User: What surface does this minibinder cover on its target, the putative hydrolase YxeP from Clostridium?

Target: MNEIVNKQKSEFHVEIIIKGKGGHSSTPHKTRNPIIIGFEIINAINAKLAYQFDSFDDFTLVPTAFEAGAKENIIPEEAKVTYQGVFVDFSYSKILYELISKTSEAISVLYGANTEISFKNS

Starting binder: GERVPGLRQVRIRLDPRDPYGSLRRLGLELARLFERAARRAGPEQRRELRRVARRAFAFARRMARRES

The two are predicted to dock like this:
């Protein structure tokens, strides 16, 4: 019997768009480089995943793309991080979305930047 | 994926079938990017960029330990 093969996995995709504010500065003010912020978001999400979940949680959540760039300037205006989540238990959808969005917002606020979160089911 | 036509500074695609290897590669690429940027930055920004580069490298090492 193929019941195990008939289990269906859900996929979600989340795009995090980090919009930096302020330009280059020779002042002592901290830069709002979206590439740095995007990395810090990924790092924080990884830390929260390790803290909140264990081997009994049957899901994956990984970044699938990291994009940033604009004209020739050194500090781009925005960066985009894309996450893919895969799970059978649909309750993970809300849990993981909230983890991503709250972490992204907190990190962006620390750096004086804004994030926009775009959620996509498939 | 569509970003405005123009130059891209960083574009990294990750293989979900090898997530820890992909995260290791991402961390290494970002560490190199931040180190390059630090060489061109003023003193205060250079210090921050090198700190972030070290954090990205440490992240890559943690992912490597979880790889397979």
């Amino acid at each position: 019997m193929n019941e195990i093969v008939n289990k269906q996995k859900s996929e979600f995709h989340v795009e995090i768009i980090i919009k930096g504010k302020g330009g280059h500065s020779s002042t002592p003010h901290k830069t709002r480089n979206p590439i740095i912020i995007g990395f810090e978001i990924i790092n924080a999400i990884n830390a929260k995943l390790a803290y909140q979940f264990d081997s009994f949680d049957d899901f994956t959540l990984v970044p699938t793309a990291f994009e940033a760039g604009a004209k020739e300037n050194i500090i781009p205006e925005e960066a985009k991080v894309t996450y893919q989540g895969v799970f059978v238990d649909f309750s993970y959808s809300k849990i993981l979305y909230e983890l991503i969005s709250k972490t992204s917002e907190a990190i962006s606020v620390l750096y004086g930047a804004n994030t926009e979160i775009s959620f996509k089911n498939s | 994926g569509e970003r405005v036509p123009g130059l891209r500074q960083v574009r990294i695609r990750l293989d979900p079938r090898d997530p820890y290897g992909s995260l290791r590669r991402l961390g290494l690429e970002l560490a190199r990017l931040f180190e390059r940027a630090a060489r061109r930055a003023g003193p205060e920004q250079r210090r921050e960029l090198r700190r972030v580069a070290r954090r990205a490298f440490a992240f890559a090492r943690r992912m490597a330990r979880r790889e397979s």

Advisor: It covers a helix and a neighbouring strand. The target helix offers hydrophobic I35, I36, F39 and I42 alongside polar E40, N43 and N46, and the binder's two helices lie against it. The binder's strand and the loop before it follow the target from T64 past F66 to the loop around E72. All structures are computed, and each swap's effect is inferred from predictions, not measured. Every trial alters the best binder so far, the template.

User: What does L49V/F59V do?

Advisor: In the binder's second helix, L49 touches target I36, and F59 lies against target F39, N43 and N46. The pair ranks worse. No reliable pose emerges, so new contacts are unknown, but two smaller side chains probably cover the target helix less fully.

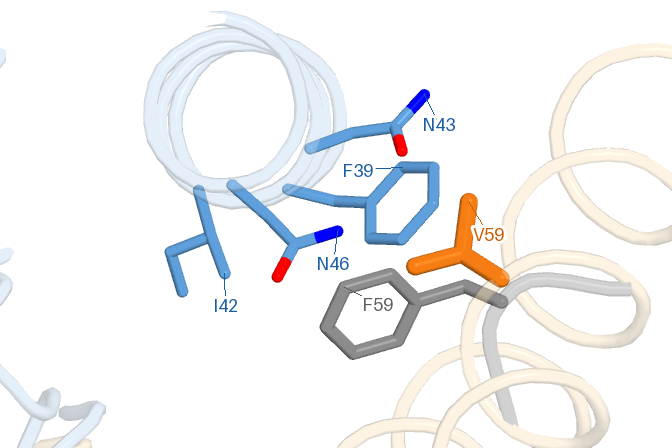
F59V near target F39, I42, N43 and N46, with the old side chain gray, the new one orange and target residues blue. Only one of the repeated predictions is pictured each time, with dashes for its possible hydrogen bonds; the text counts only contacts that most of the models share.

User: And R3K?

Advisor: Binder R3 sits in a loop with no stable target contact. The ranking hardly moves, and the template stays. Lysine finds no steady partner either, which likely explains the indifference.

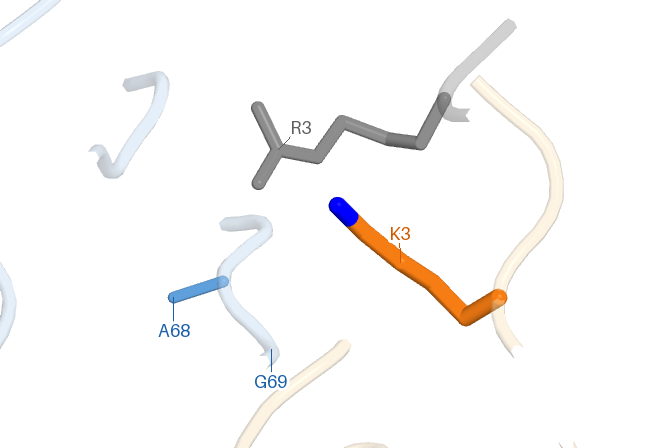
R3K with target A68 and G69.

User: What about L26P?

Advisor: L26, in the binder's first helix, rests on target I42. The variant is a far poorer predicted binder, with no dependable placement. Proline lacks the amide hydrogen a helix needs, so it may distort this one.

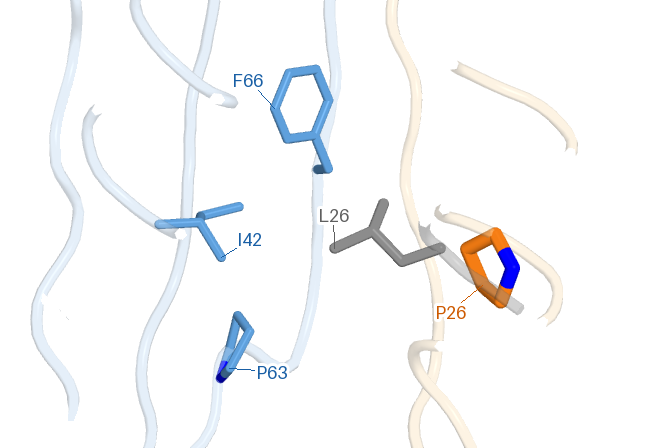
L26P with target I42, P63 and F66.

User: How does F34V/Q45H fare?

Advisor: F34 in the binder's first helix covers target I35, I36 and F39, while Q45 in the second hydrogen-bonds to target T31. Together the swaps are predicted to be severely damaging, and the pose is uncertain. Lost ring packing, a lost hydrogen bond or both could be responsible.

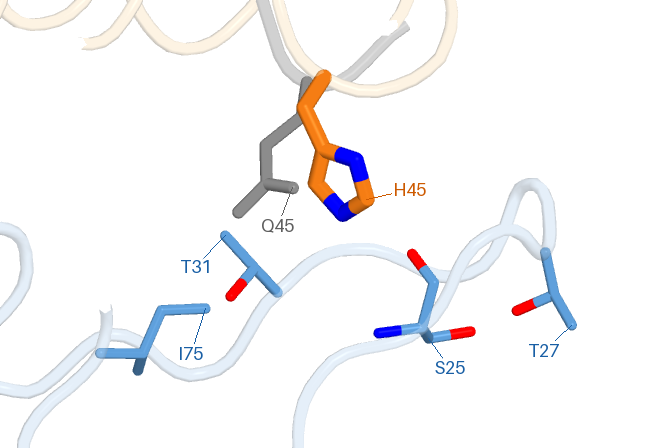
Q45H with target S25, T27, T31 and I75.

User: What happens with V10H/P19Y?

Advisor: V10 on the binder's strand meets target F66, and P19 at the start of its first helix grazes target V62. This ranks far worse and yields no trustworthy arrangement. Polar histidine may suit F66 poorly, or tyrosine may disturb the helix's start.

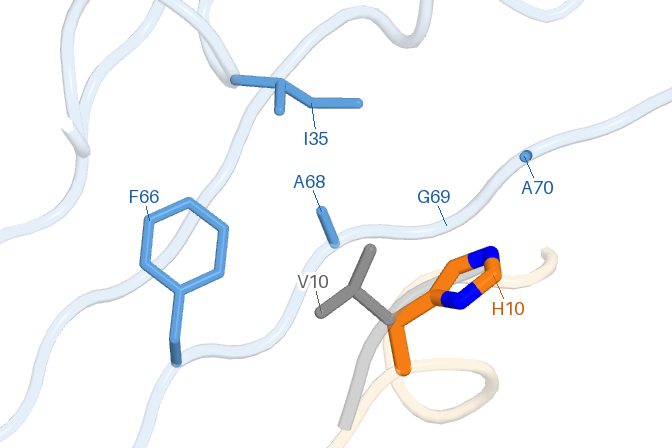
V10H with target I35, F66, A68, G69 and A70.

User: And F34I alone?

Advisor: This replaces the ring spanning target I35, I36 and F39, and it gives a poorer predicted binder. Isoleucine's contacts are unresolved. It is hydrophobic too, so the position seems to need the ring's reach or flat face.

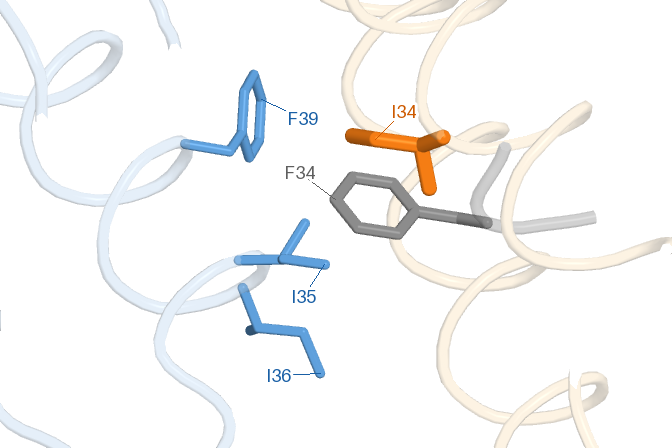
F34I with target I35, I36 and F39.

User: What does I12F/F59G give?

Advisor: I12 on the binder's strand only brushes target T64, A65 and F66, while binder F59 covers target F39, N43 and N46. The combination ranks worse, without a settled pose. Glycine removes the ring and may loosen the helix, though its effect can't be separated from that of I12F.

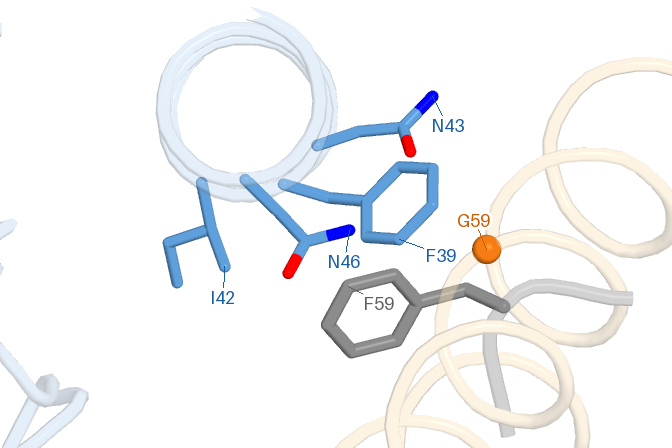
F59G with target F39, I42, N43 and N46.

User: What about F59Y?

Advisor: It adds a hydroxyl to the ring lying on target F39, N43 and N46. The swap is predicted to be damaging. No clear pose shows why, but the hydroxyl may be crowded, or buried without a partner.

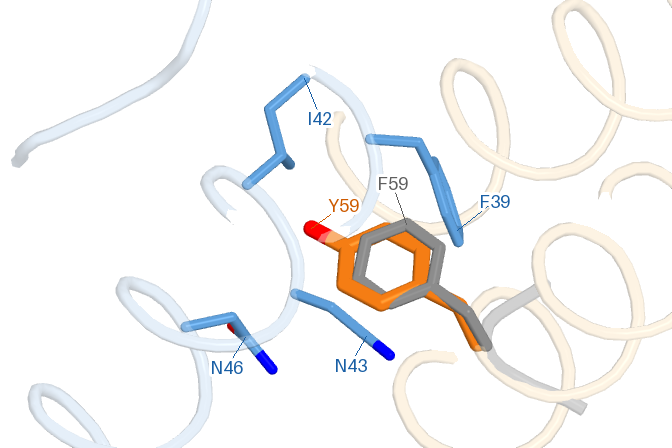
F59Y with target F39, I42, N43 and N46.

User: And L49I/F59G?

Advisor: These alter the binder's contact with target I36 and its ring over target F39, N43 and N46. The result is a much poorer predicted binder that cannot be placed reliably. Both new residues favor helices less than the originals, so the second helix may lose stability as well as packing.

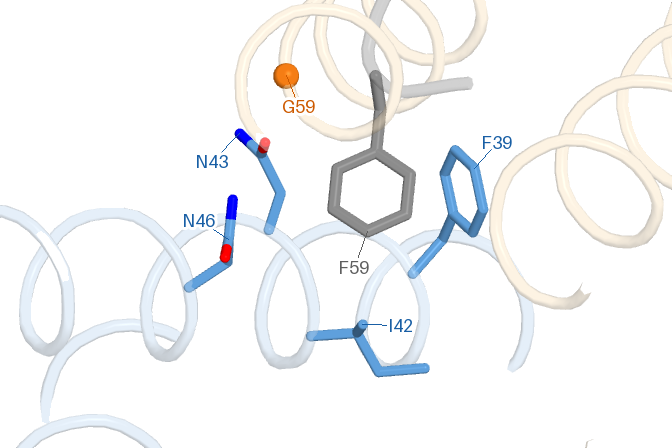
F59G beside target F39, I42, N43 and N46.

User: How does L14Y/F59V do?

Advisor: L14 on the binder's strand touches target T64, and binder F59 again starts against target F39, N43 and N46. The variant ranks far worse, with its geometry in doubt. Tyrosine might crowd the strand while valine leaves a gap over the target helix.

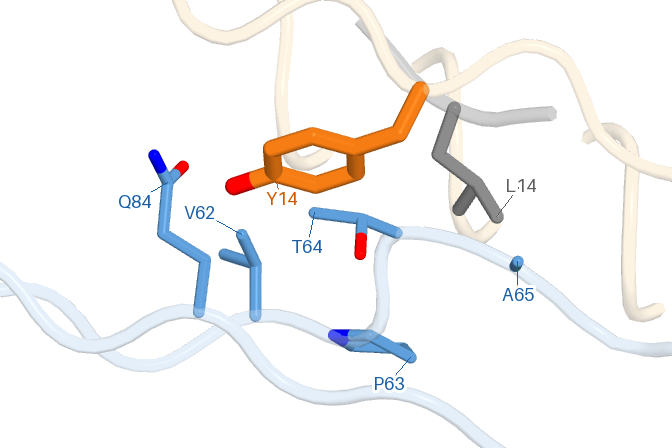
L14Y with target V62, P63, T64, A65 and Q84.

User: What does L49A do by itself?

Advisor: It trims the leucine touching target I36, which is predicted to be damaging. The new contacts are uncertain, but alanine is probably too short to supply the same hydrophobic packing.

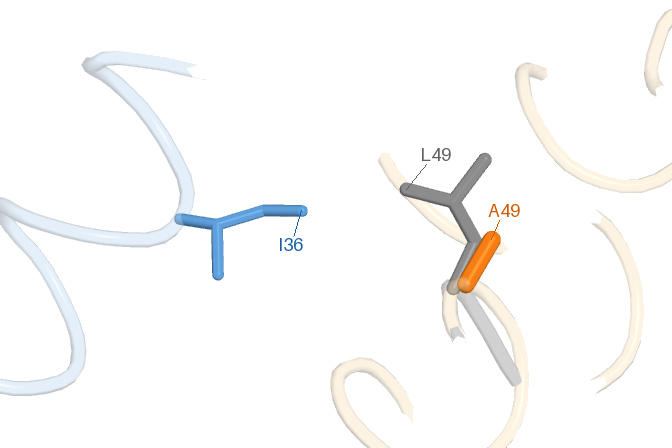
L49A with target I36.

User: And R62Y?

Advisor: R62, in the binder's second helix, hydrogen-bonds to target N43. Tyrosine ranks worse, so the starting design remains the template. No firm pose is available, though a rigid ring may be unable to reproduce the flexible arginine's bond.

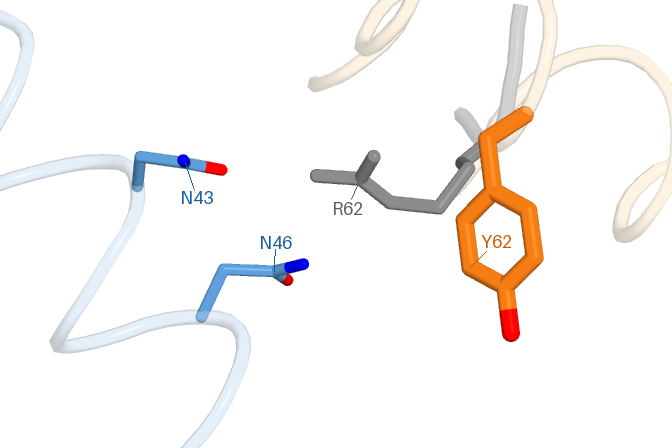
R62Y with target N43 and N46.

User: What about L30F?

Advisor: L30, in the binder's first helix, sits against target F39 and F66. This variant is a far better predicted binder and becomes the template. Phenylalanine keeps both partners and also reaches target I35, suggesting that a larger, flat side chain fills this aromatic patch better.

The pose also shifts. Binder L7 gains a backbone hydrogen bond to target N33 and contact with target I36, binder R8 meets target N73, and binder F34 loses touch with target I35. Some of the benefit may come from this reseating.

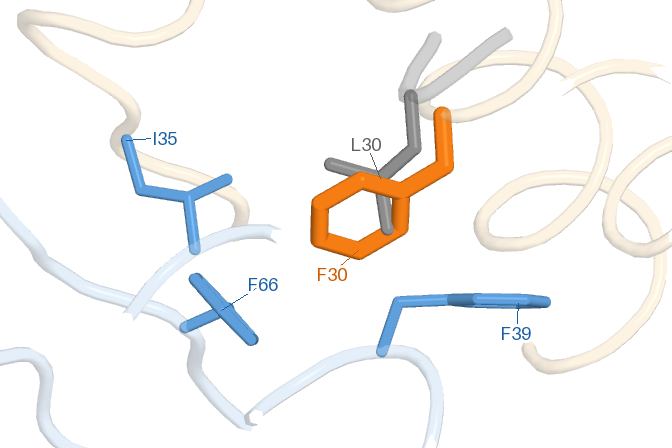
L30F with target I35, F39 and F66.

User: How does F30M/A56L fare?

Advisor: Binder F30 now touches target I35, F39 and F66, and A56 in the binder's second helix also meets target F39. The pair ranks far worse and is dropped. With no credible pose, either explanation remains possible: methionine gives up the ring's packing, or leucine crowds F39.

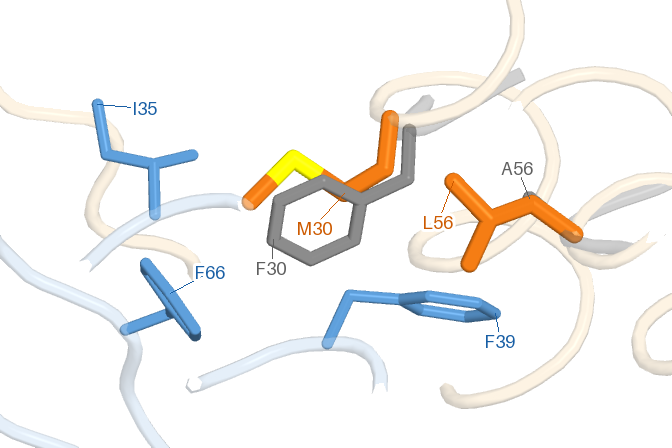
F30M/A56L with target I35, F39 and F66.

User: And R8S/Q9R?

Advisor: In the binder's loop, R8 lies against target E72 and N73, and Q9 against target G69. The pair is predicted to be advantageous and joins the template.

S8 keeps both contacts, adds target I74 and hydrogen-bonds to the backbone of target N73. R9 touches target A70 as well as G69, and binder L26 gains contact with target F39. Small serine may let the two loops fit more closely while arginine covers more surface, but neither swap is tested alone.

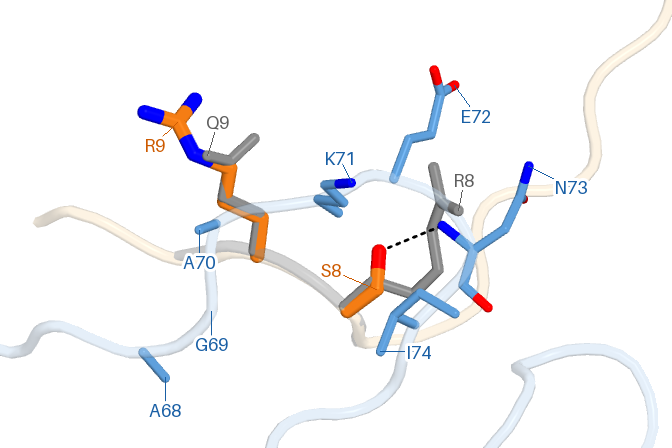
R8S/Q9R with the target stretch from A68 to I74.

User: What does I12G/R62L do?

Advisor: In this template, binder I12 shares a backbone hydrogen bond with target F66, and binder R62 bonds to target N43. The swaps are predicted to be highly damaging and are not kept. The pose is unresolved. Glycine may make the strand too flexible, and leucine's side chain cannot hydrogen-bond, so both could contribute.

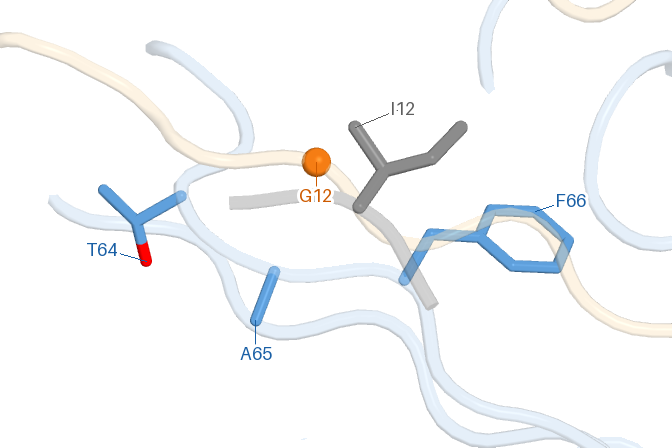
I12G with target T64, A65 and F66.

User: What about L23E?

Advisor: L23, in the binder's first helix, rests on target P63. Glutamate is predicted to be tolerated, ranking about the same, so the template keeps leucine. The new side chain still touches P63, and binder R62 gains a hydrogen bond to target N46. The site may be exposed enough for glutamate to pack its carbons while keeping its charge in water.

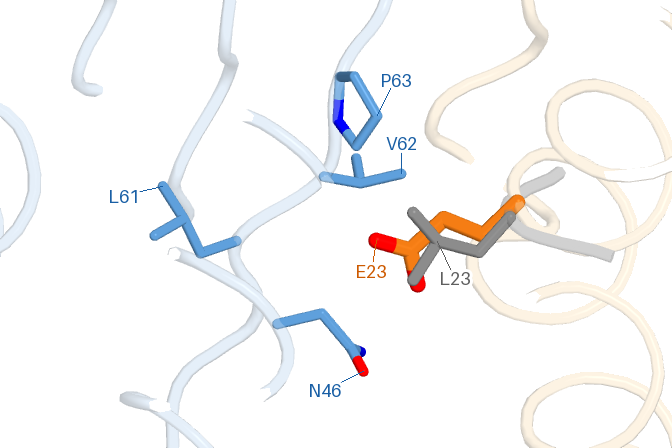
L23E with target N46, L61, V62 and P63.

User: Which design is best overall?

Advisor: The one carrying R8S/Q9R/L30F, which ranks far better than the start and has a confidently predicted interface.

Final binder: GERVPGLSRVRIRLDPRDPYGSLRRLGLEFARLFERAARRAGPEQRRELRRVARRAFAFARRMARRES

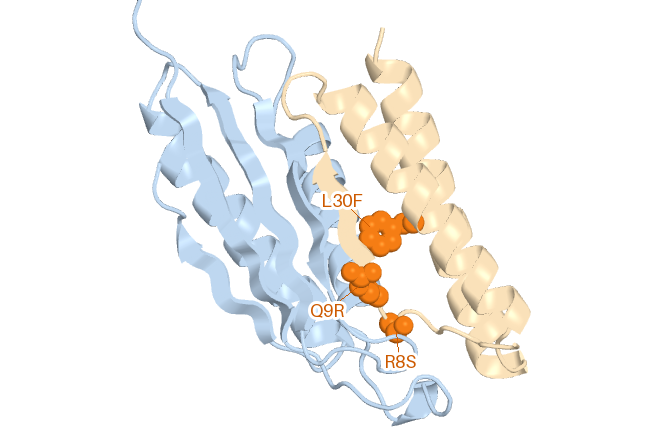
The final complex, with the target pale blue, the binder pale orange and the R8S/Q9R/L30F side chains as orange spheres.

User: So what does this target want from a binder?

Advisor: The predictions favor phenylalanines at binder positions 30, 34 and 59, gathered around target F39. Position 30, which also meets target F66, gives the clearest single gain, while isoleucine at 34 and even tyrosine at 59 rank worse. Binder L26, V52 and A56 complete this hydrophobic patch.

Beside it, binder V10, I12 and L14 pair through backbone hydrogen bonds with target A68, F66 and T64. The predictions also favor serine at 8 together with arginine at 9 against the target loop. In the starting design, they prefer arginine to tyrosine at 62, facing target N43, and leucine to alanine at 49. Binder positions 3 and 23 accept the charged replacements tried.

They argue against proline at 26 and against shrinking the interface rings. Glycine at 12 or 59 and bulkier residues at 10, 14 or 56 also look risky, although that evidence comes only from paired swaps.